# Nanobody mutations at the surface of a QdtA cupin protein

The target is a sugar 3,4-ketoisomerase QdtA cupin domain-containing protein from Bacteroidota, possibly just one domain of it.

Target sequence: MEGEPKIIEMEMHGKEEEGYLSIFENQKVLPLIKRVFWTYHTPKDVTRGKHAHLETEMILIAVAGSIDINTIDALGKKNEFQLSTPNQGLYIPKMCWHEMKYSIGAVQLVLSSTIYDEKDYIRSFSTFSDLIKI

Starting nanobody (VHH) sequence: EVQLVESGGGLVQPGGSLRLSCAASGFISEFVVMAWYRQAPGKGRELVAGIFINGSTVWADSVKGRFTISRDNAKNTLYLQMNSLRPEDTAVYYCAAYRRSPRDPSVEIKYWGQGTLVTVSS

The two are predicted to dock like this:
């Protein structure tokens, strides 16, 4: 049974004069992190993502700038999210199609439950669509 | 060119079992997913179960716990084991396969078999 994408809140500490620290320590939604990566310098109007994962779960974090995310979950439910502060993340469950657009200068940090495996990807929307209508 | 040929359909009483096979003419290790669909009289074709190249599966709620999907890469064959069959399982069952396009990995080509009839009736 696949979960739903959702915003998670992370601890944030600090003050304007000294800056802030955000902490990911939430083991419930991503108890094991096998891969961390980040995307940066994405041109305006370029969409990243455009896939779903069979087994991978992720947390997306906007460590700079903002990210607009459109999702379709395994039940076919569409959601729109925006990440604009570093203490919020978007949980992406398995079998959840996602597409991202970035503000200029945005940096997206990704915490992933698996190492890279091309066999884990569904890259065709029509294939994803066929398989979620259970 | 990919050809899919189903077999194993037939008449069975409620509560019975059948095993469907789908023989593929290509290497099934090249398919991103293989699946069984079914079409009851007067209805659209619906997904029954799918199995991905990594072994993960998806299921229609109506068949969970009763049907098992598997693939044998050495025999180039997809299977559907159907247990505890009910009259509402009566349908033509189709094998489908999805192959990632070598020219564009964001495109998958879908292939269909001819279908095999399963009738669950007293």
């Amino acid at each position: 049974m696949e979960g739903e994408p959702k915003i998670i809140e992370m601890e944030m500490h600090g003050k304007e004069e000294e800056g802030y620290l955000s902490i990911f320590e939430n083991q419930k939604v991503l108890p094991l992190i096998k891969r961390v990566f980040w995307t940066y310098h994405t041109p305006k109007d370029v969409t990243r993502g455009k896939h779903a994962h069979l087994e991978t779960e992720m947390i997306l974090i906007a460590v700079a700038g903002s990210i607009d995310i459109n999702t379709i979950d395994a039940l076919g439910k569409k959601n729109e999210f925006q990440l604009s502060t570093p203490n919020q993340g978007l949980y992406i469950p398995k079998m959840c199609w996602h597409e991202m657009k970035y503000s200029i200068g945005a940096v997206q940090l990704v915490l992933s439950s698996t190492i890279y495996d091309e066999k884990d990807y569904i890259r065709s929307f029509s294939t994803f669509s066929d398989l979620i209508k259970i | 060119e990919v050809q899919l040929v189903e077999s194993g359909g037939g008449l069975v009483q409620p509560g019975g079992s059948l095993r469907l096979s789908c023989a593929a003419s290509g290497f099934i290790s090249e398919f991103v997913v293989m699946a069984w669909y079914r079409q009851a009289p007067g209805k659209g074709r619906e997904l029954v179960a799918g199995i991905f190249i990594n072994g993960s599966t998806v299921w229609a709620d109506s068949v969970k716990g009763r049907f098992t999907i598997s693939r044998d890469n050495a025999k180039n064959t997809l299977y559907l084991q159907m247990n505890s069959l009910r009259p509402e399982d009566t349908a033509v069952y189709y094998c489908a396969a999805y192959r990632r396009s070598p020219r564009d990995p964001s495109v998958e080509i879908k292939y269909w078999g001819q279908g095999t009839l399963v009738t669950v009736s007293s």

The site on the target combines helical residues, including Glu118, Lys119, Asp120, Thr127, Asp130 and Leu131, with loop residues such as Leu54, Glu55 and Tyr121 through Ser124. Numbering runs sequentially along each chain and follows no antibody scheme. All structures, and every verdict of stronger, weaker or unchanged binding, are computed rather than measured.

Each design mutates the running best, initially the starting nanobody. Its mutations carry forward only if it improves on that reference.

## The CDR3 and CDR2 loops

Binder Ser106, in CDR3, grazes target Arg123 and Ser124. Is there any binding penalty from S106D?

Prediction: Yes, a large one. The variant cannot be placed reliably on the target. An aspartate near an arginine might seem attractive, so the original contacts do not explain the loss.

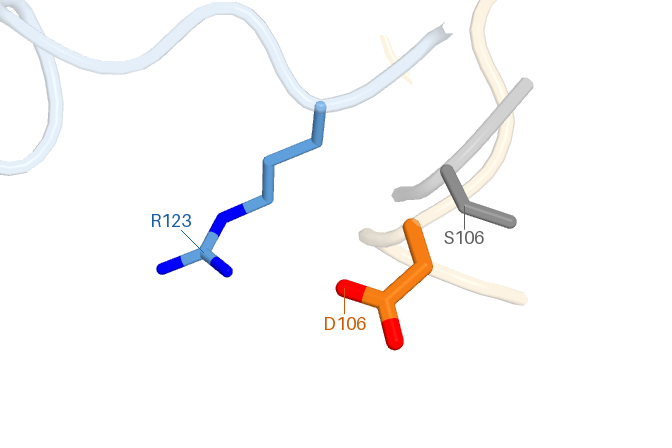
S106D is shown with the old side chain in gray, the new one in orange and target Arg123 in blue. In every panel, a dashed line is a polar contact in that particular model; some don't hold up in repeat predictions, and the text doesn't count them.

Binder Ser56, in CDR2, hydrogen-bonds to target Glu55, while binder Arg103, in CDR3, has no lasting contact. In which direction do S56V and R103G together shift affinity?

Prediction: Upward, making this the running best. Val56 packs against target Leu54 and Glu55, and Gly103 has no steady partner. Binder Arg100 and Pro105 also gain packing against target Glu118 and Arg123, respectively. A small nonpolar group plausibly suits the leucine, but neither mutation can be credited alone.

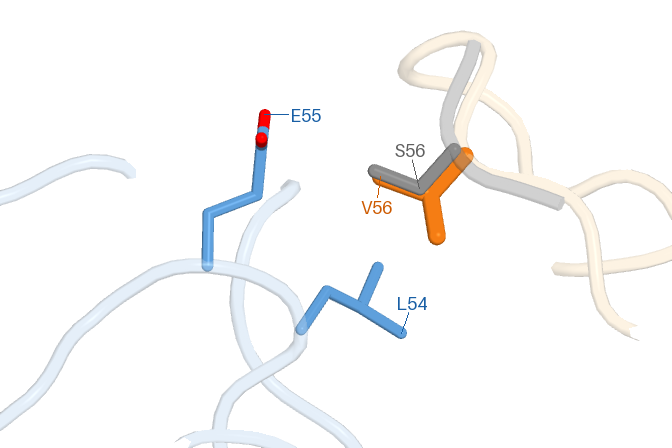
S56V is shown beside target Leu54 and Glu55.

In CDR2, binder Asn54 lightly touches target Leu54, Glu55, Lys119 and Asp120, and binder Val58 brushes target Leu131. Would a design with N54L and V58G bind better or worse than the running best?

Prediction: Far worse, and no dependable binding arrangement emerges. Leucine may fit poorly among charged neighbours, and glycine may loosen the loop, but their effects cannot be separated.

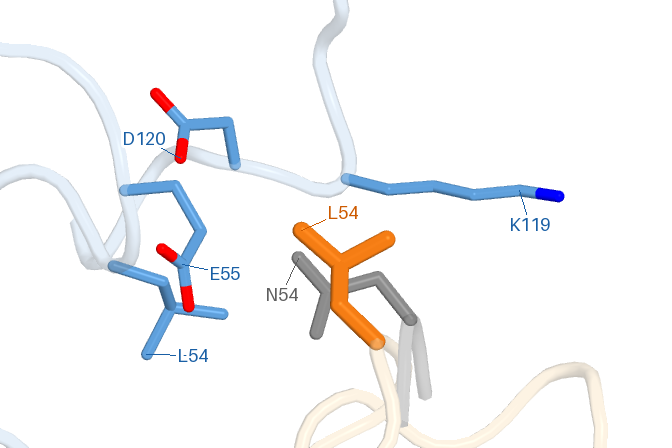
N54L is shown among target Leu54, Glu55, Lys119 and Asp120.

Binder Trp59, in CDR2, makes no consistent contact with the target. What does W59Q mean for target engagement?

Prediction: Probably weaker engagement. Gln59 just reaches target Ile134, while binder Val56 loses its packing against target Leu54. The tryptophan may help indirectly by supporting the shape of CDR2.

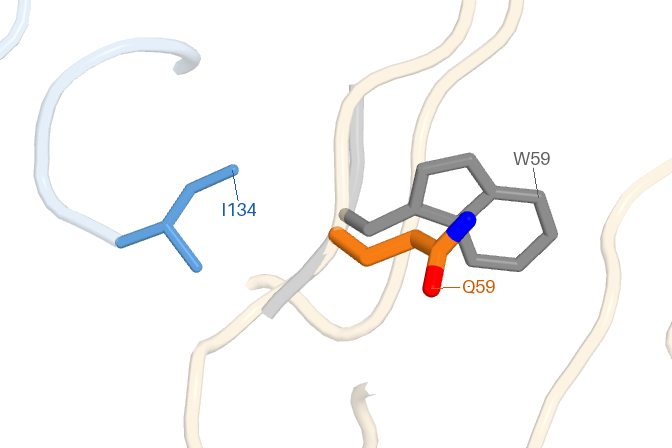
W59Q is shown near target Ile134.

## Around target Glu55, Glu118 and Leu131

Binder Val56 rests against target Leu54 and Glu55. Binder Arg100, in CDR3, packs against and forms a salt bridge with target Glu118, close to the like charge of target Arg123. Does combining V56R and R100D help or hurt?

Prediction: It hurts greatly. Arg56 forms salt bridges with target Glu2 and Glu55, hydrogen-bonds to the Leu54 backbone and packs against Leu54 and Met95. Asp100 holds no steady contact. Losing the bridge to Glu118 may outweigh these gains, although either mutation could be responsible.

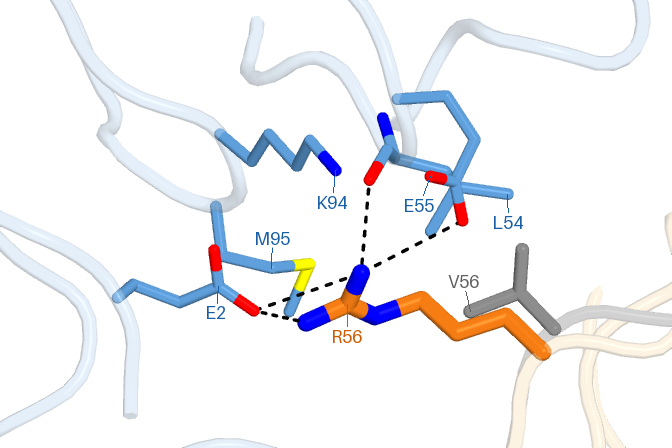
V56R is shown with target Glu2, Leu54, Glu55, Lys94 and Met95.

Binder Val56 lies against target Leu54 and Glu55, and binder Val58 skims target Leu131. Which binds more tightly, a design with V56Y and V58L or the running best?

Prediction: The running best does. Tyr56 keeps the same partners, and Leu58 packs against target Leu131 and Ile134. The larger side chains may be harder to accommodate, but the contacts themselves reveal no cause.

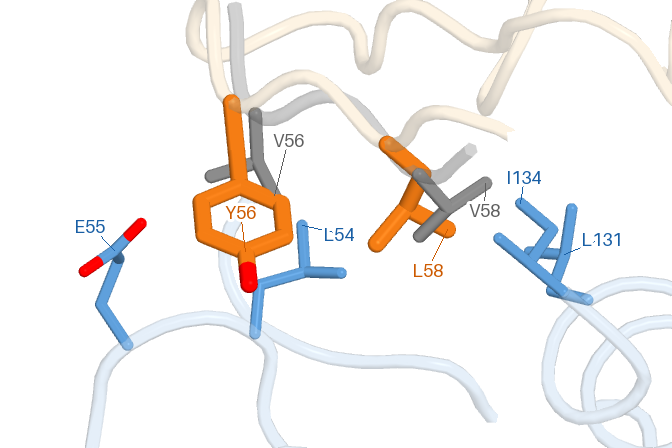
V56Y and V58L are shown with target Leu54, Glu55, Leu131 and Ile134.

Binder Arg100 pairs with target Glu118, and binder Pro105 leans on target Arg123. Do R100W and P105Q together carry a binding penalty?

Prediction: Yes, a heavy one, and the nanobody's position becomes uncertain. Tryptophan cannot replace the salt bridge, and glutamine lacks proline's backbone restraint, so both could contribute.

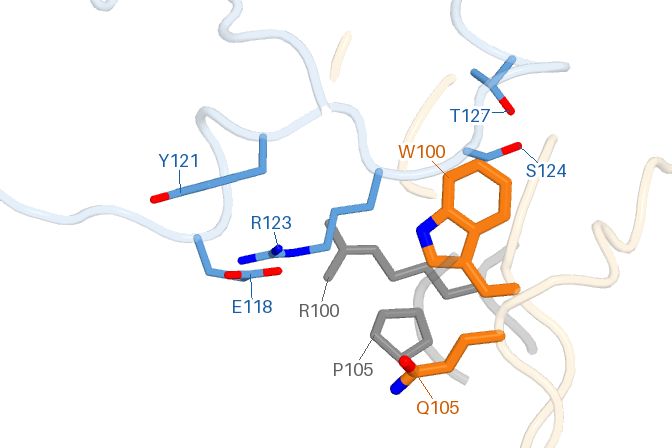
R100W and P105Q are laid onto the earlier design's pose, beside target Glu118, Tyr121, Arg123, Ser124 and Thr127.

Binder Val58 has only glancing contact with target Leu131, while binder Pro105 sits against target Arg123. Which way does affinity move with V58Q and P105Q?

Prediction: Downward. Gln58 packs against Leu131 and hydrogen-bonds to its backbone, but Gln105 only grazes target Glu118 and Arg123, and binder Val56 slips off target Leu54. The new hydrogen bond may not repay the lost packing and the cost of taking a polar group out of water.

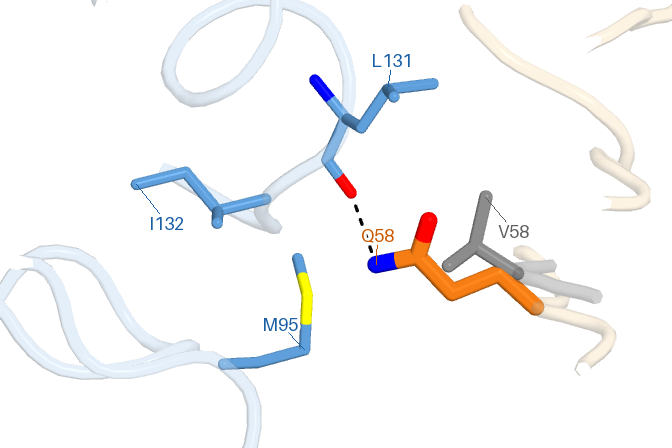
V58Q is shown with target Met95, Leu131 and Ile132.

Binder Phe52, in CDR2, nestles against target Leu54, Ile122 and Leu131. Would the F52I variant bind better or worse than the running best?

Prediction: Much worse, with no trustworthy model of the complex. Isoleucine is also hydrophobic, which suggests that this patch needs the reach and flat face of the aromatic ring.

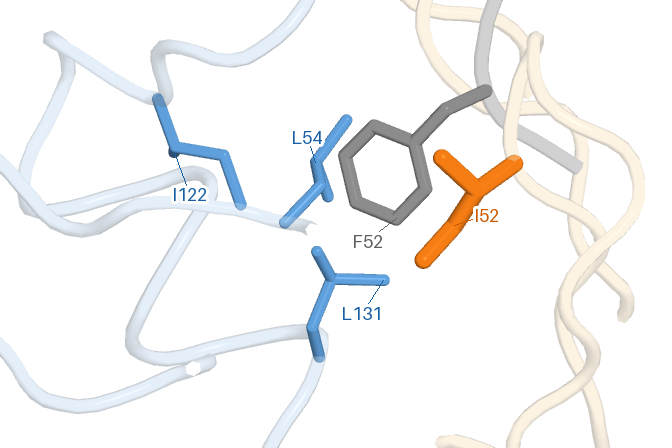
F52I is shown with target Leu54, Ile122 and Leu131.

## CDR3 beside target Arg123

Binder Pro105 packs against target Arg123. What is the consequence of P105L for target engagement?

Prediction: Probably no change, so the running best keeps proline. Leu105 makes only light contact with target Glu118 and Arg123, suggesting that neither proline's rigidity nor its packing is essential.

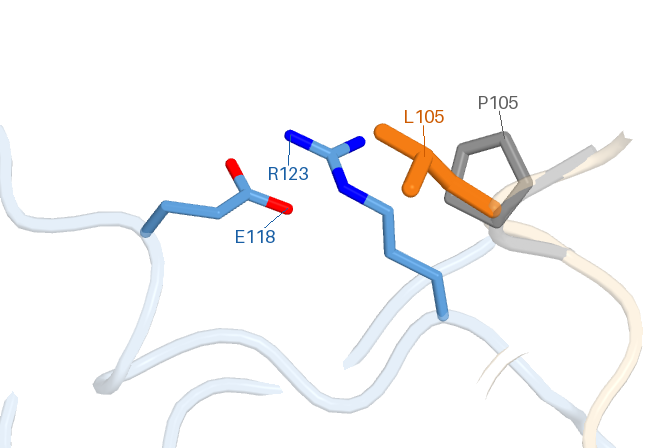
P105L is shown beside target Glu118 and Arg123.

Binder Gly103 has no stable target partner, and binder Ser106 brushes target Arg123 and Ser124. Does G103R with S106G help or hurt?

Prediction: It hurts badly. Contacts at both positions stay much the same, but binder Arg100 loses its packing against target Glu118. Removing one glycine and adding another may reshape CDR3, though neither mutation is tested alone.

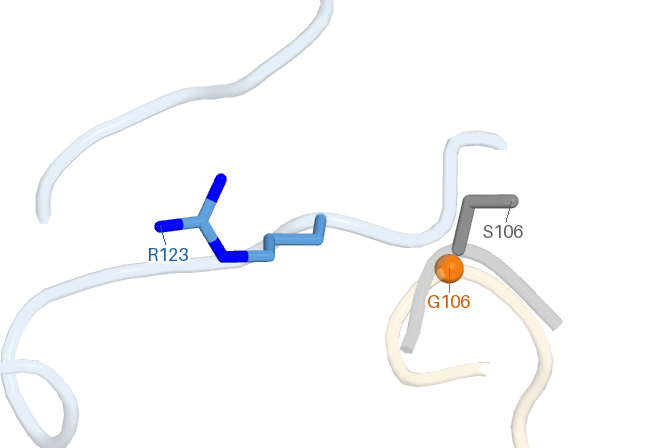
S106G is shown near target Arg123.

Binder Arg99 makes no lasting target contact, and binder Ser106 skims target Arg123 and Ser124. Which binds more tightly, a design with R99V and S106R or the running best?

Prediction: The new design, which becomes the running best. Val99 has no steady partner, Arg106 lightly touches target Lys50, Arg123 and Ser124, and binder Pro105 stops packing against Arg123. These contacts do not explain the gain, which could come from either mutation or both.

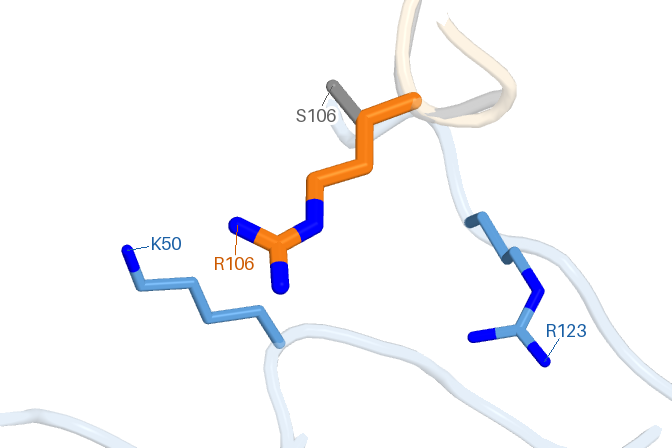
S106R is shown near target Lys50 and Arg123.

## The target's helical residues

Binder Ile53, in CDR2, rests on target Lys119, and binder Arg100 bridges to target Glu118. Is there a binding cost to I53E with R100E?

Prediction: Yes, there is a penalty. Glu53 still packs against Lys119 but forms no salt bridge, and Glu100 has no steady target contact. As with aspartate and tryptophan at position 100, losing the positive partner for Glu118 is a plausible cause.

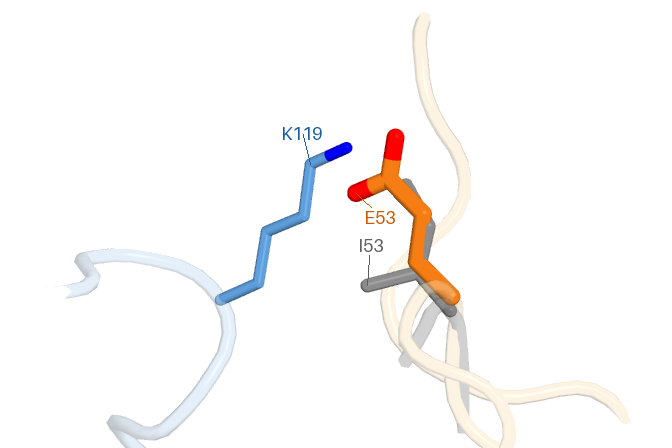
I53E is shown beside target Lys119.

Binder Tyr98, in CDR3, packs against target Thr127 and Asp130 and hydrogen-bonds to the latter. In which direction does Y98D shift affinity?

Prediction: Sharply downward. Asp98 hydrogen-bonds to Thr127, while binder Tyr37 and Leu47 pick up contacts with Asp130. Binder Val56 loses its packing against target Leu54 and Glu55, as does binder Glu108 against target Ser124. Without the ring, the nanobody appears to settle differently across the site.

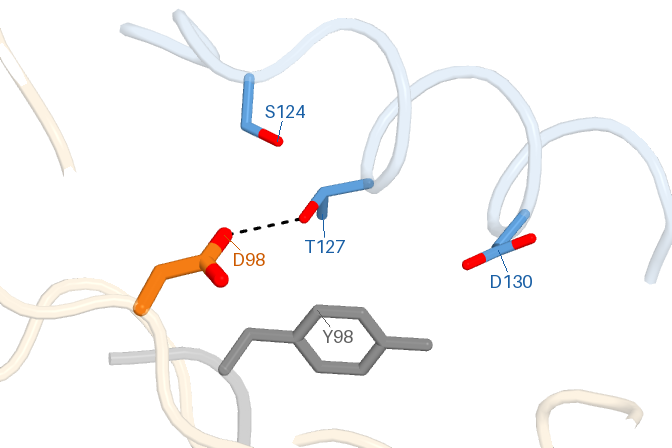
Y98D is shown with target Ser124, Thr127 and Asp130.

Binder Trp59 now grazes target Ile134, while binder Tyr98 lies against target Thr127 and Asp130. Would a design with W59V and Y98H bind better or worse than the running best?

Prediction: Far worse. Val59 still brushes Ile134, His98 hydrogen-bonds to Thr127 instead of Asp130, and binder Val56 loses its packing against target Leu54. Histidine may be too short to stand in for tyrosine, although the W59Q result suggests that removing tryptophan could also matter.

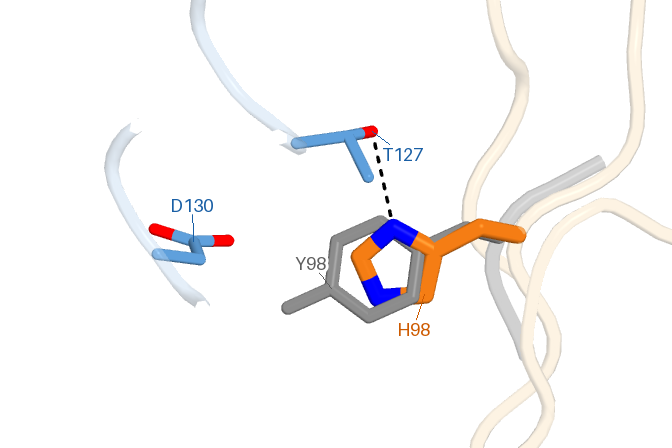
Y98H is shown beside target Thr127 and Asp130.

Binder Glu108, in CDR3, packs against target Ser124 and hydrogen-bonds to target Thr127. How does E108D affect target engagement?

Prediction: Engagement is probably stronger, and this design becomes the running best. Asp108 keeps the same interactions, so contacts alone do not explain the gain. A shorter side chain may give up less freedom when it binds.

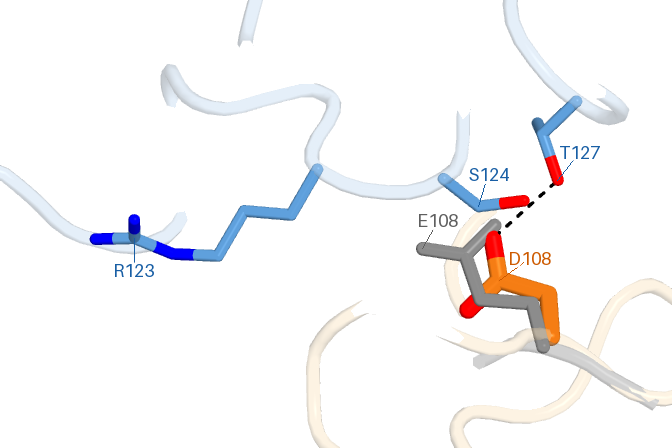
E108D is shown with target Arg123, Ser124 and Thr127.

## CDR2 beside target Glu55 and Asp120

Binder Asn54 sits in light contact with target Leu54, Glu55, Lys119 and Asp120. Does N54Y help or hurt?

Prediction: It hurts. Tyr54 packs against those residues and hydrogen-bonds to target Asp117, and binder Arg100 gains a hydrogen bond to the backbone of target Tyr121. However, binder Val56 no longer packs against target Leu54, suggesting that the bulky ring disturbs its neighbour's fit.

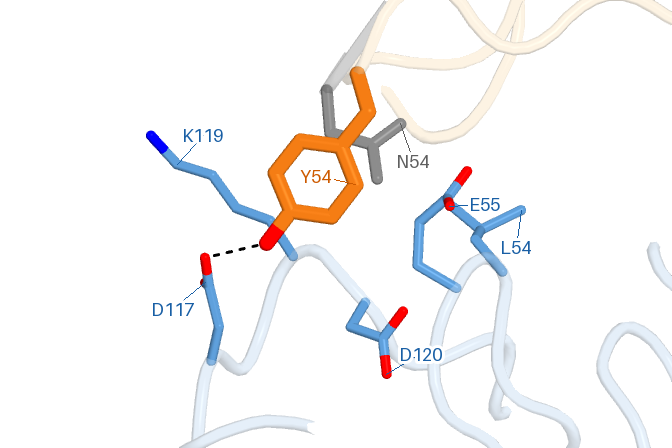
N54Y is shown among target Leu54, Glu55, Asp117, Lys119 and Asp120.

Binder Asn54 offers a neutral amide to those same target neighbours. Which binds more tightly, the N54D variant or the running best?

Prediction: The running best does. Asp54 puts a negative charge near target Glu55 and Asp120, and binder Val56 again loses its packing against target Leu54. Since aspartate and asparagine are similar in size, repulsion is the likely cause.

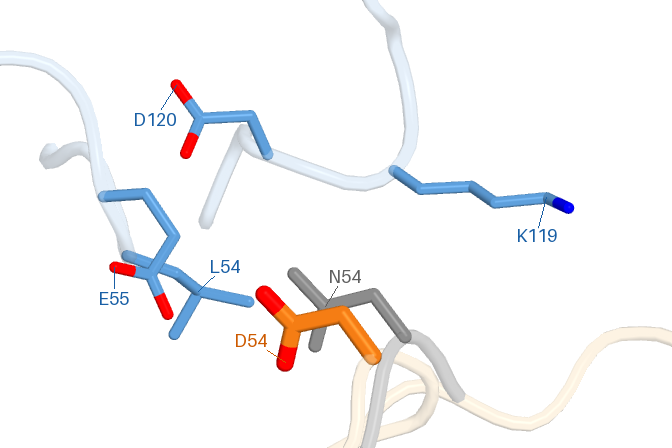
N54D is shown among target Leu54, Glu55, Lys119 and Asp120.

## The whole interface

The best design overall carries S56V, R99V, R103G, S106R and E108D. It is predicted to bind far better than the starting nanobody, and its interface is modelled with confidence.

Final sequence: EVQLVESGGGLVQPGGSLRLSCAASGFISEFVVMAWYRQAPGKGRELVAGIFINGVTVWADSVKGRFTISRDNAKNTLYLQMNSLRPEDTAVYYCAAYVRSPGDPRVDIKYWGQGTLVTVSS

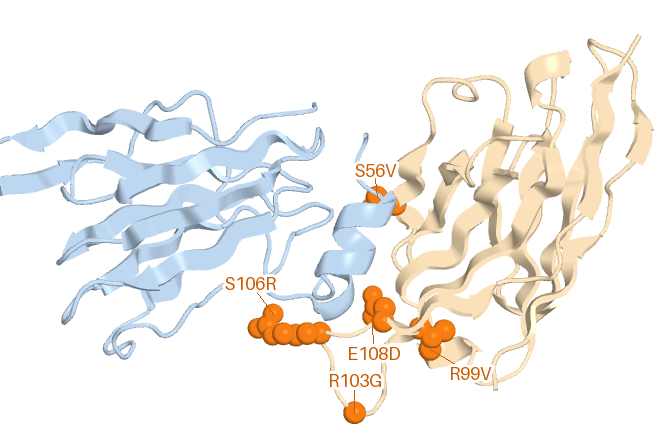
The final complex is shown with the target in pale blue, the binder in pale orange and side chains that differ from the start as orange spheres.

The predictions favor aromatic anchors on the binder: Phe52 against target Leu54, Ile122 and Leu131, and Tyr98 against target Thr127 and Asp130. Nonpolar binder residues add to this packing, with Val33 and Leu47 on target Leu131, Ile53 on target Lys119, and a compact Val56 on target Leu54 and Glu55.

Among polar contacts, they favor the binder's short Asp108 beside target Ser124 and Thr127. They also favor Arg100 opposite target Glu118, although it is only ever replaced alongside another mutation. Binder Lys110 and Asp61 form modelled salt bridges with target Asp130 and Lys133, respectively, but are never varied. Binder Val56 with Gly103, and Val99 with Arg106, are supported as pairs, while position 105 accepts proline or leucine.

On the binder, the predictions argue against shrinking the aromatic anchors, replacing Trp59, putting tyrosine or aspartate at position 54, or putting aspartate at position 106. Every design that replaces Val58 also fares worse, though each carries a second mutation. Overall, they favor keeping the anchors and their neighbours well seated over adding contacts with larger side chains.